# Minibinder design against a bacterial winged helix-turn-helix transcriptional regulator

Target sequence: MNLALQERDVYVAIADPTRRKIIRLLAESEELPLYELTPHFDMGRTAVSKHLSVLKAADLVTNRKIGRETRYRLNPAPLKEVQDWLAFYEQFWNESAMKLKKLLEE

Starting binder: SNEAQRQKMLSFADEIQDMLKRLHAKSKRRGEKRMERKARIARKRIKMTKRALRAGDLFEGGLILTQMFKDLLQ

All structures and binding changes here come from a prediction model's assessment of each variant, not from measurement.

## Helix 3 and the loop before it

Changing Phe59 to Trp and Lys70 to Val, both in binder helix 3, seems to do almost nothing to predicted binding. Trp59 lies against the same target residues as Phe: Tyr11, Ile14, Arg20, Val82 and Trp85. Val70 takes over the contact with target Phe92, which suggests that it needs hydrocarbon more than charge. The starting design remains the baseline.

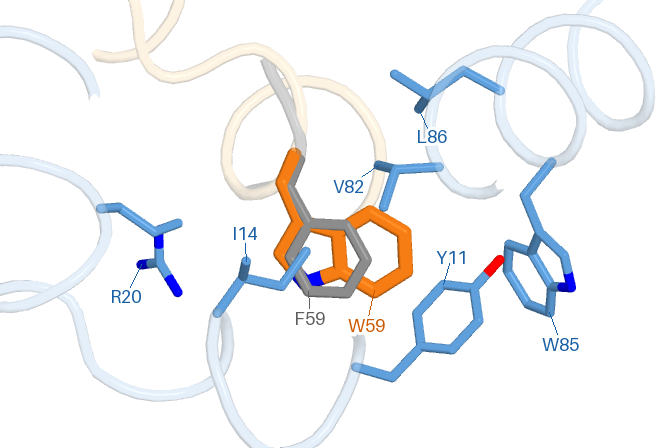
Phe59 to Trp beside target Tyr11, Ile14, Arg20, Val82 and Trp85, with the old side chain gray, the new one orange and the target's residues blue. The close-ups each come from a single predicted structure, whose polar contacts are dashed; the description keeps to bonds found in a majority of the models.

Asp57 to Lys in the loop, with Thr66 to Lys in helix 3, greatly weakens predicted binding. Asp57 forms salt bridges with target Arg20 and Arg24, whereas Lys57 loses contact, probably through like-charge repulsion. Lys66 still meets target Tyr89 and Phe92 but lacks the threonine's hydrogen bond to Trp93. Binder Phe59 and Glu60 also lose their hold on target Arg20.

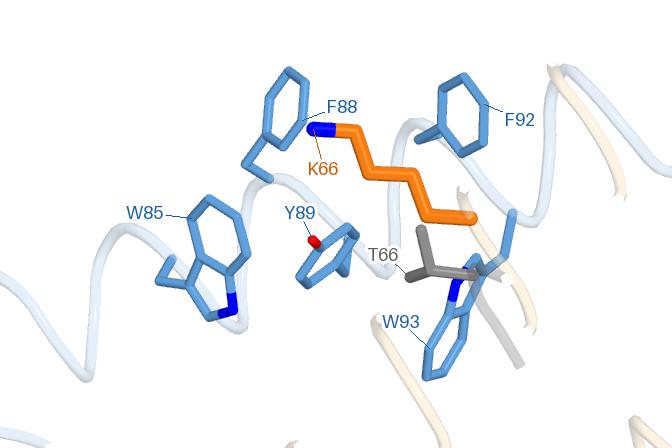
Thr66 to Lys among target Trp85, Tyr89, Phe92 and Trp93.

As long as Leu65 to Val and Leu73 to Ala are included in helix 3, the binder is expected to track the baseline closely. Val65 still reaches target Trp93. Ala73 gives up the leucine's contact with target Ser96 and Lys99, so that edge of the interface appears to contribute little. Neither edit is kept.

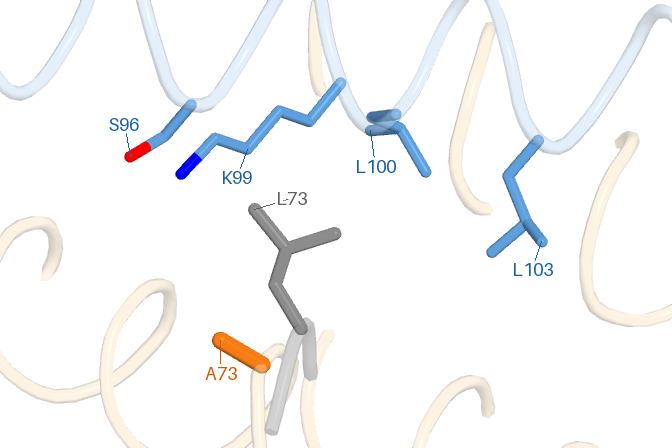
Leu73 to Ala near target Ser96 and Lys99.

If we introduce Asp57 to Glu in the loop and Gly62 to Gln in helix 3, the model shows looser binding. The longer acid keeps the salt bridge to target Arg24 but misses Arg20. Gly62 only grazes target Trp85 and Trp93, while Gln62 presses against Leu86 and Trp93. That bulk may shift the binder, since its Ile16 loses target Leu100.

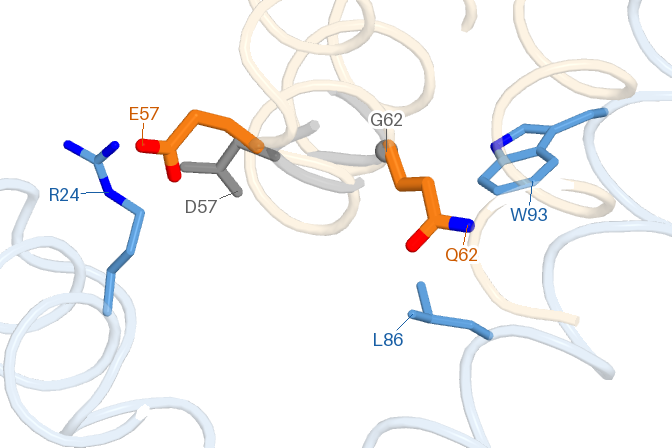
Asp57 to Glu and Gly62 to Gln near target Arg24, Leu86 and Trp93, with the old binder laid onto the new pose.

Once Arg30 to Met in helix 1 and Gly62 to Leu in helix 3 are made, the modelled interaction is severely undermined. Methionine cannot replace the arginine's hydrogen bond to the backbone of target Glu106. Leu62 gains contact with target Trp85 and Trp93, but binder Asp57 parts from target Arg20, and binder Ile16 from target Leu100. A side chain at 62 may act as a wedge, though the edit at 30 could share the blame.

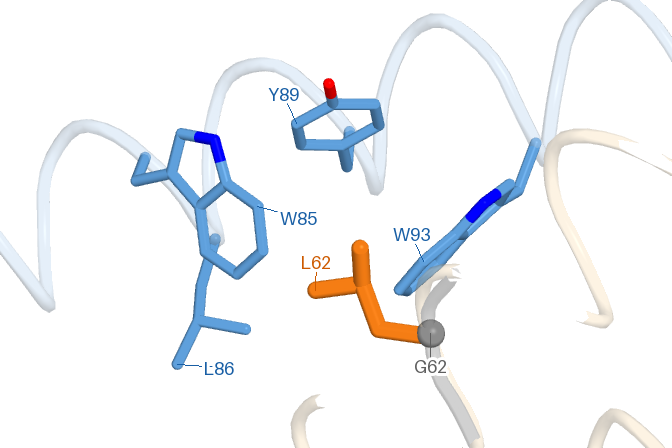
Gly62 to Leu beside target Trp85 and Trp93, with the old binder laid onto the new pose.

## Helix 1 and the junction of the loop with helix 3

For Ile16 to Thr in helix 1 with Ala55 to Pro in the loop, the predicted effect is favorable. Ile16 rests on target Ala97 and Leu100, while the smaller Thr only brushes Leu100. Pro55 keeps the backbone hydrogen bond to target Arg24 and may stiffen the loop. Binder Leu23 now reaches target Leu100, and binder Phe69 reaches target Ala97, perhaps because the helices settle differently. This mutant becomes the baseline.

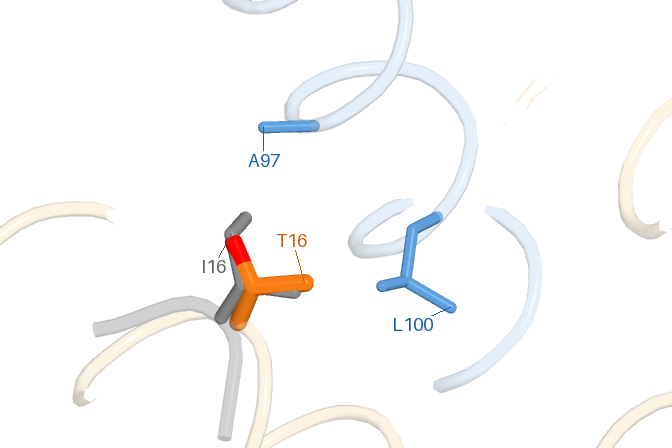
Ile16 to Thr beside target Ala97 and Leu100.

Changing Phe59 to Pro and Gly62 to Ala in helix 3 seems to hurt predicted binding badly. Phe59 sits among target Tyr11, Ile14, Arg20 and Trp85, a pocket that proline is probably too small to fill: it just skims Tyr11 and Trp85. Ala62 adds contact with target Trp85 and Trp93, and binder Gln5 gains a hydrogen bond to target Glu90, but binder Asp57 loses its salt bridge to target Arg24.

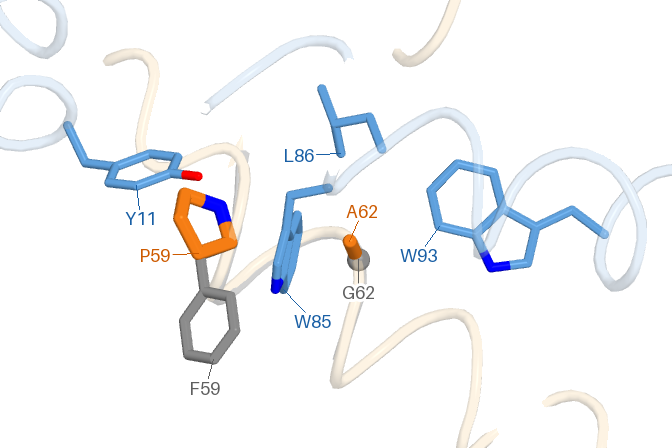
Phe59 to Pro and Gly62 to Ala near target Tyr11, Trp85 and Trp93, with the old binder laid onto the new pose.

Gln5 to Arg in helix 1, with Leu58 to Thr in helix 3, sharply weakens modelled binding. Both original residues lightly touch target Leu86. Arg5 instead grazes target Gln83 and Glu90, and the smaller, polar Thr58 falls out of contact. Binder Lys8 loses its salt bridge to target Glu90, and binder Pro55 its hydrogen bond to target Arg24, suggesting a disturbance well beyond the edited sites.

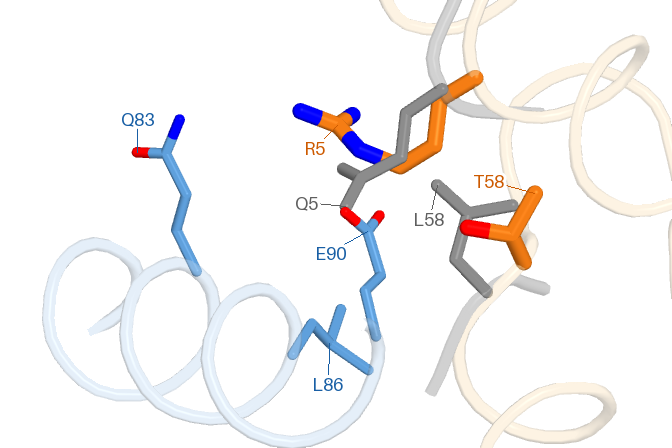
Gln5 to Arg and Leu58 to Thr near target Gln83, Leu86 and Glu90.

With Lys8 to His in helix 1 and Phe59 to Met in helix 3, the binder is expected to underperform the baseline. Histidine, usually uncharged, turns the salt bridge with target Glu90 into a hydrogen bond. Met59 keeps target Tyr11 and Ile14 and reaches Val82, but loses Arg20 and Trp85, which a flat ring may cover better. The binder's Pro55 also lets go of target Arg24.

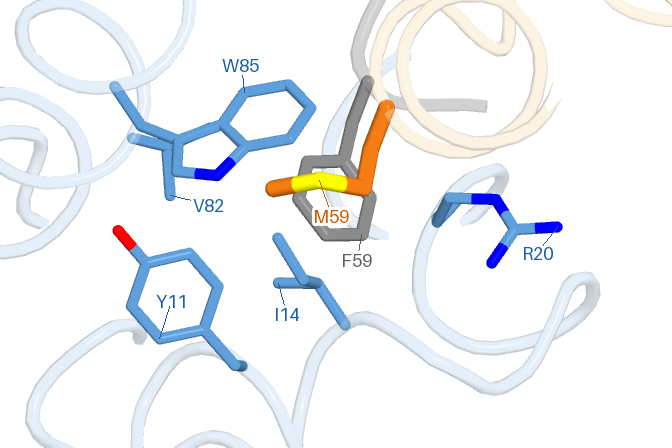
Phe59 to Met among target Tyr11, Ile14, Arg20, Val82 and Trp85.

If we introduce Pro55 to Asn and Gly56 to Tyr in the loop, the prediction is looser binding. Asn55 leans on target Arg24 without the backbone hydrogen bond, and Tyr56 loses even the glycine's faint contact there. Binder Asp57 no longer pairs with target Arg24, and binder Phe59 leaves target Arg20. Proline and glycine favor unusual backbone geometry, so replacing them plausibly reshapes the loop.

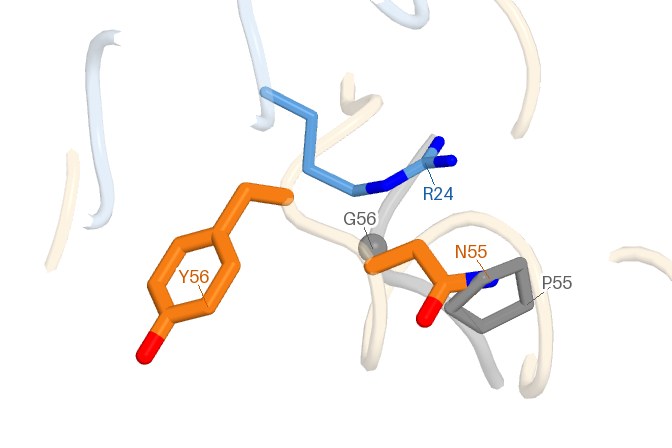
Pro55 to Asn and Gly56 to Tyr beside target Arg24.

Once Gln5 to Ile in helix 1 and Phe59 to Trp in helix 3 are made, the computed interaction is heavily undermined. Ile5 loses the light contact with target Leu86. Trp59 keeps target Tyr11 and Trp85 but not Ile14 or Arg20, and binder Pro55 and Asp57 lose their polar links to target Arg24. Tryptophan was tolerated in the starting design, so its fit may depend on the baseline, or Ile5 may be responsible.

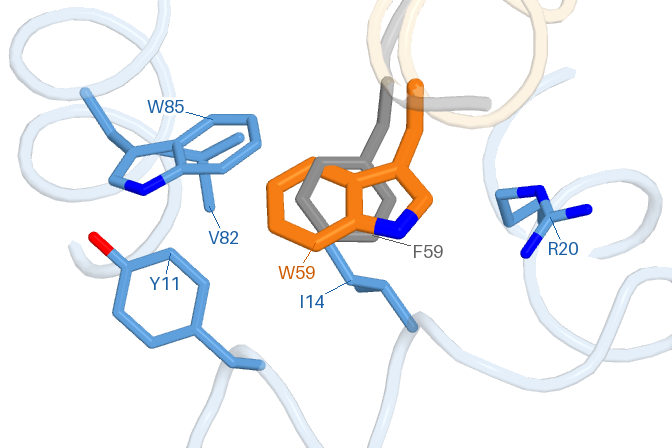
Phe59 to Trp among target Tyr11, Ile14, Arg20, Val82 and Trp85.

For Lys8 to Gln in helix 1 with Asp57 to Glu in the loop, the predicted effect is strongly unfavorable. The model cannot place this mutant reliably, so its contacts are unknown. Gln8 lacks the charge that pairs with target Glu90, and Glu57 may be too long to sit between target Arg20 and Arg24 as Asp does.

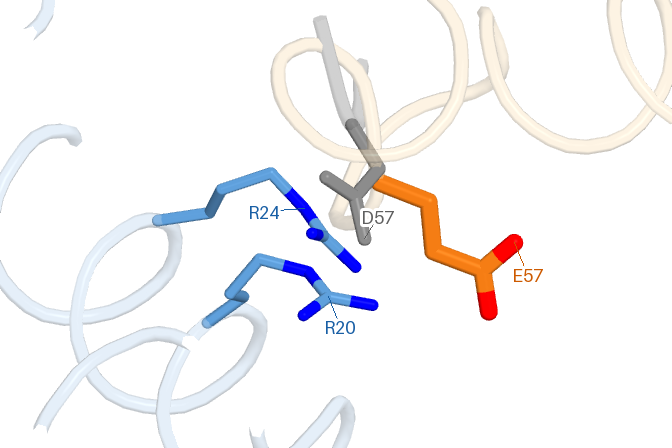
Asp57 to Glu near target Arg20 and Arg24, with the mutant laid onto the earlier design's pose.

## Helix 1 and its neighboring helices

Changing Gln5 to Arg in helix 1 and Arg45 to His in helix 2 seems to help predicted binding. Arg5 lies against target Leu86, which Gln only grazed, presumably using its long hydrocarbon stem. Position 45 stays off the target with either residue, so contacts do not explain any part it plays. The earlier loss with Arg5 may therefore owe more to its partner, Thr58. Both edits join the baseline.

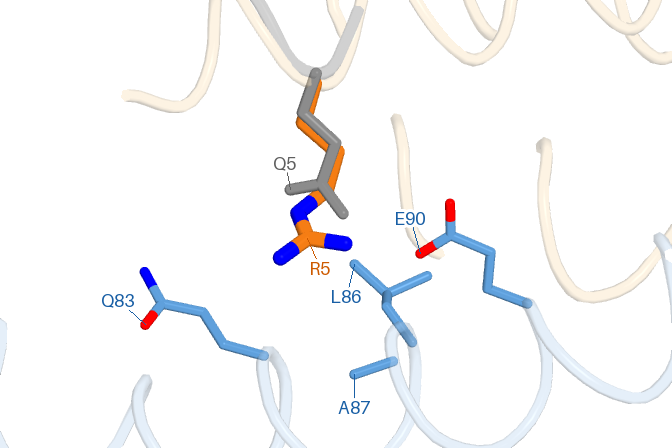
Gln5 to Arg near target Gln83, Leu86, Ala87 and Glu90.

Met9 to Phe with Phe12 to Ile, both in helix 1, weakens predicted binding. Phe9 extends the methionine's contact with target Trp93 to Leu86 and Glu90, while Ile12 keeps Trp93 and loses Ala97. Binder Leu72 also reaches target Leu100. These wider contacts do not explain the decline, though a rigid ring at 9 may crowd the site, and β-branched isoleucine is less suited to a helix.

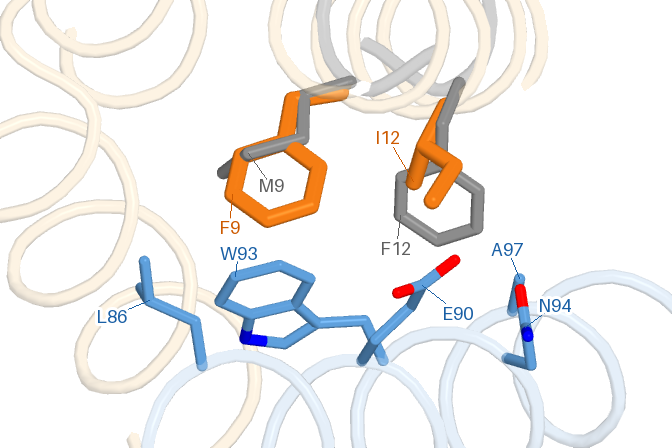
Met9 to Phe and Phe12 to Ile near target Leu86, Glu90, Trp93 and Ala97.

As long as Phe12 to Gln and Leu20 to Tyr are included in helix 1, the binder is expected to fall far below the baseline. No dependable arrangement of the complex emerges. In the baseline, Phe12 covers target Trp93 and Ala97, and Leu20 meets target Leu100. A polar amide and a bulky phenol probably suit this greasy surface poorly.

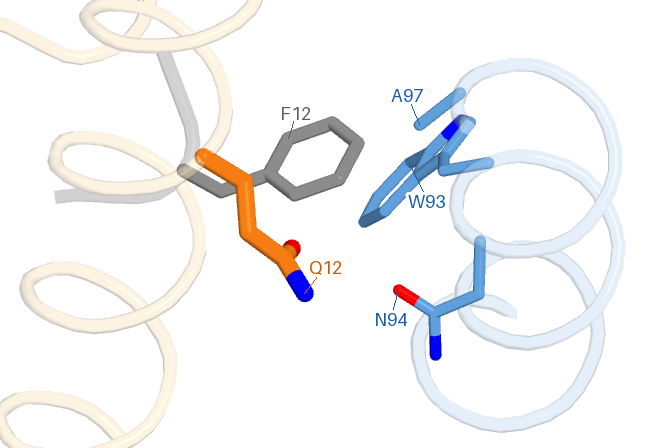
Phe12 to Gln near target Trp93 and Ala97, with the mutant laid onto the earlier design's pose.

If we introduce Lys26 to His in helix 1 and Leu73 to Glu in helix 3, the model gives far looser binding. The binder's position becomes uncertain. Lys26 hydrogen-bonds to the backbone of target Leu103, Leu104 and Glu106, where a helix ends and a positive charge is welcome; histidine is shorter and mostly neutral. Leu73, beside target Ser96 and Lys99, gave way to alanine earlier at no evident cost, but a charge there may be harder to accommodate.

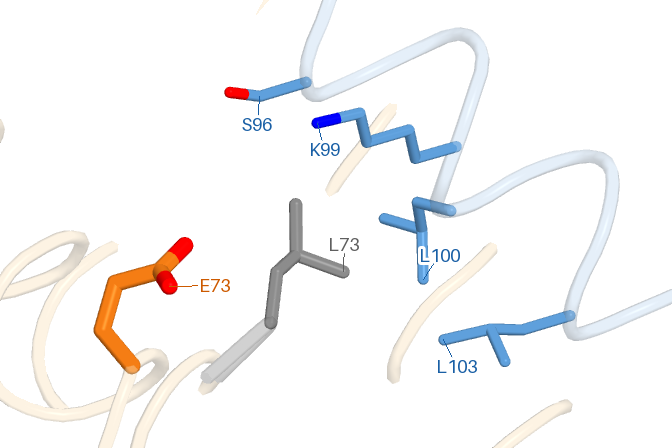
Leu73 to Glu near target Ser96, Lys99 and Leu100, with the mutant laid onto the earlier design's pose.

Once Met19 to Leu in helix 1 and Thr66 to Lys in helix 3 are made, the predicted interaction is badly undermined. The modelled pose is too doubtful to read. Met19 spans target Leu100, Lys101 and Leu104, which branched leucine may not match. Lys66 again replaces the hydrogen-bond partner of target Trp93 with a charge beside Tyr89 and Phe92, making it a likely contributor.

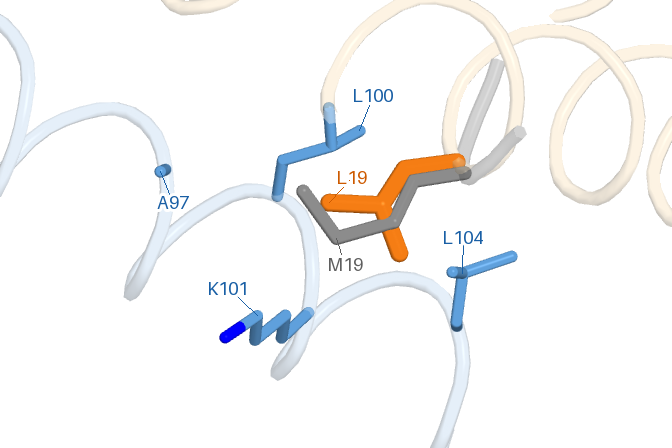
Met19 to Leu beside target Leu100, Lys101 and Leu104.

For Met19 to Gly in helix 1 with Leu58 to Ile in helix 3, the computed effect is very unfavorable. Here too the model finds no trustworthy placement. Glycine removes the side chain covering target Leu100, Lys101 and Leu104, and tends to destabilize helices. Ile58 reshapes the residue resting on target Leu86, a milder change whose share cannot be separated.

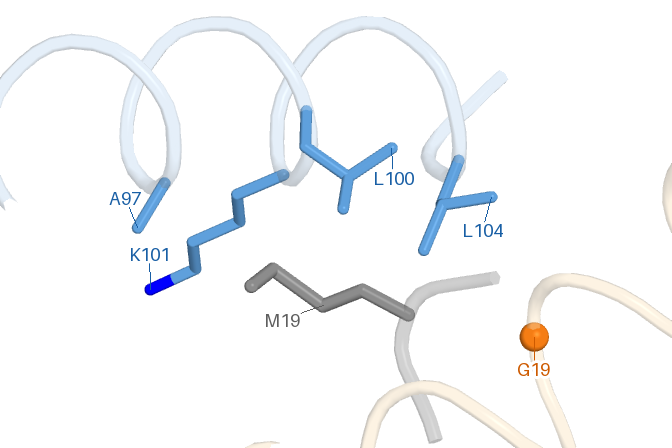
Met19 to Gly beside target Leu100, Lys101 and Leu104.

Changing Lys8 to Arg and Phe12 to Leu in helix 1 seems to help predicted binding. Arg8 keeps the salt bridge with target Glu90. Leu12, like Ile before it, holds target Trp93 and gives up Ala97, but it is a better helix former. Binder Arg5 now reaches target Ala87, binder Leu23 moves from target Leu100 to Leu103, and Met35 in binder helix 2 joins it there. Helix 1 may be seating better, though neither edit can take sole credit. Both are kept.

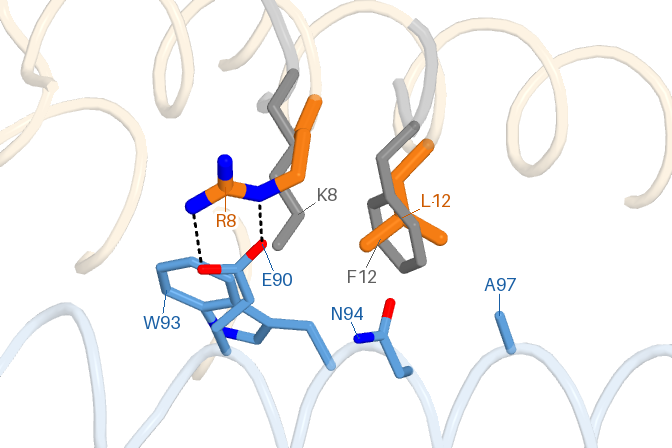
Phe12 to Leu and Lys8 to Arg near target Glu90, Trp93 and Ala97.

## What the target wants

The best design is this last mutant, which carries Gln5 to Arg, Lys8 to Arg, Phe12 to Leu, Ile16 to Thr, Arg45 to His and Ala55 to Pro. Its interface is modelled with confidence, and it is predicted to bind far better than the starting binder.

Final binder: SNEARRQRMLSLADETQDMLKRLHAKSKRRGEKRMERKARIARKHIKMTKRALRPGDLFEGGLILTQMFKDLLQ

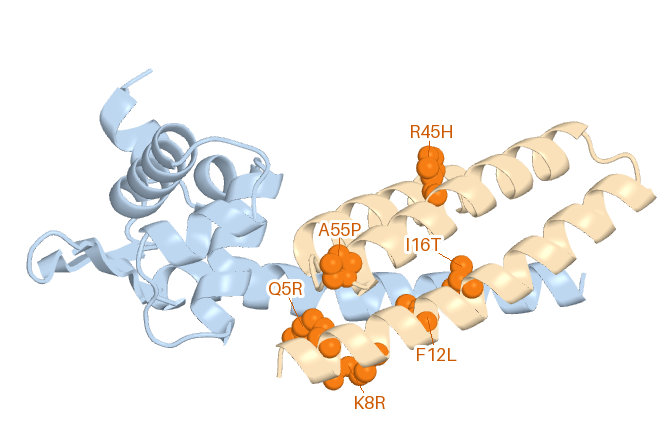
The final complex, with the target pale blue, the binder pale orange and the side chains that differ from the start as orange spheres.

The predictions favor a hydrophobic center with matched charges at its edges, although paired edits leave each position's role an inference. Binder Met9, Leu12, Leu65 and Phe69 surround target Trp93, with Thr66 supplying a hydrogen bond. Binder Met19, Leu20 and Leu23 cover the target's Leu100 to Leu104 stretch, Leu58 rests on target Leu86, and Phe59 offers a ring to target Tyr11, Ile14, Arg20 and Trp85.

At the edges, the model favors arginines at binder positions 5 and 8 for target Glu90, and long, positive Lys26 and Arg30 for the target's C-terminal backbone. Target Arg20 and Arg24 call for a short acid, binder Asp57, supported by Glu60 and a loop containing Pro55 and Gly56. Binder positions 65, 70 and 73 appear to tolerate smaller nonpolar residues.

The predictions argue against lysine at binder position 57 or 66, a longer acid at 57, loss of the charge at 8 or 26, loss of the ring at 59 and replacement of Met19. They also favor leaving Gly62 alone, since every mutant with a side chain there gains local contact yet is predicted to bind less well.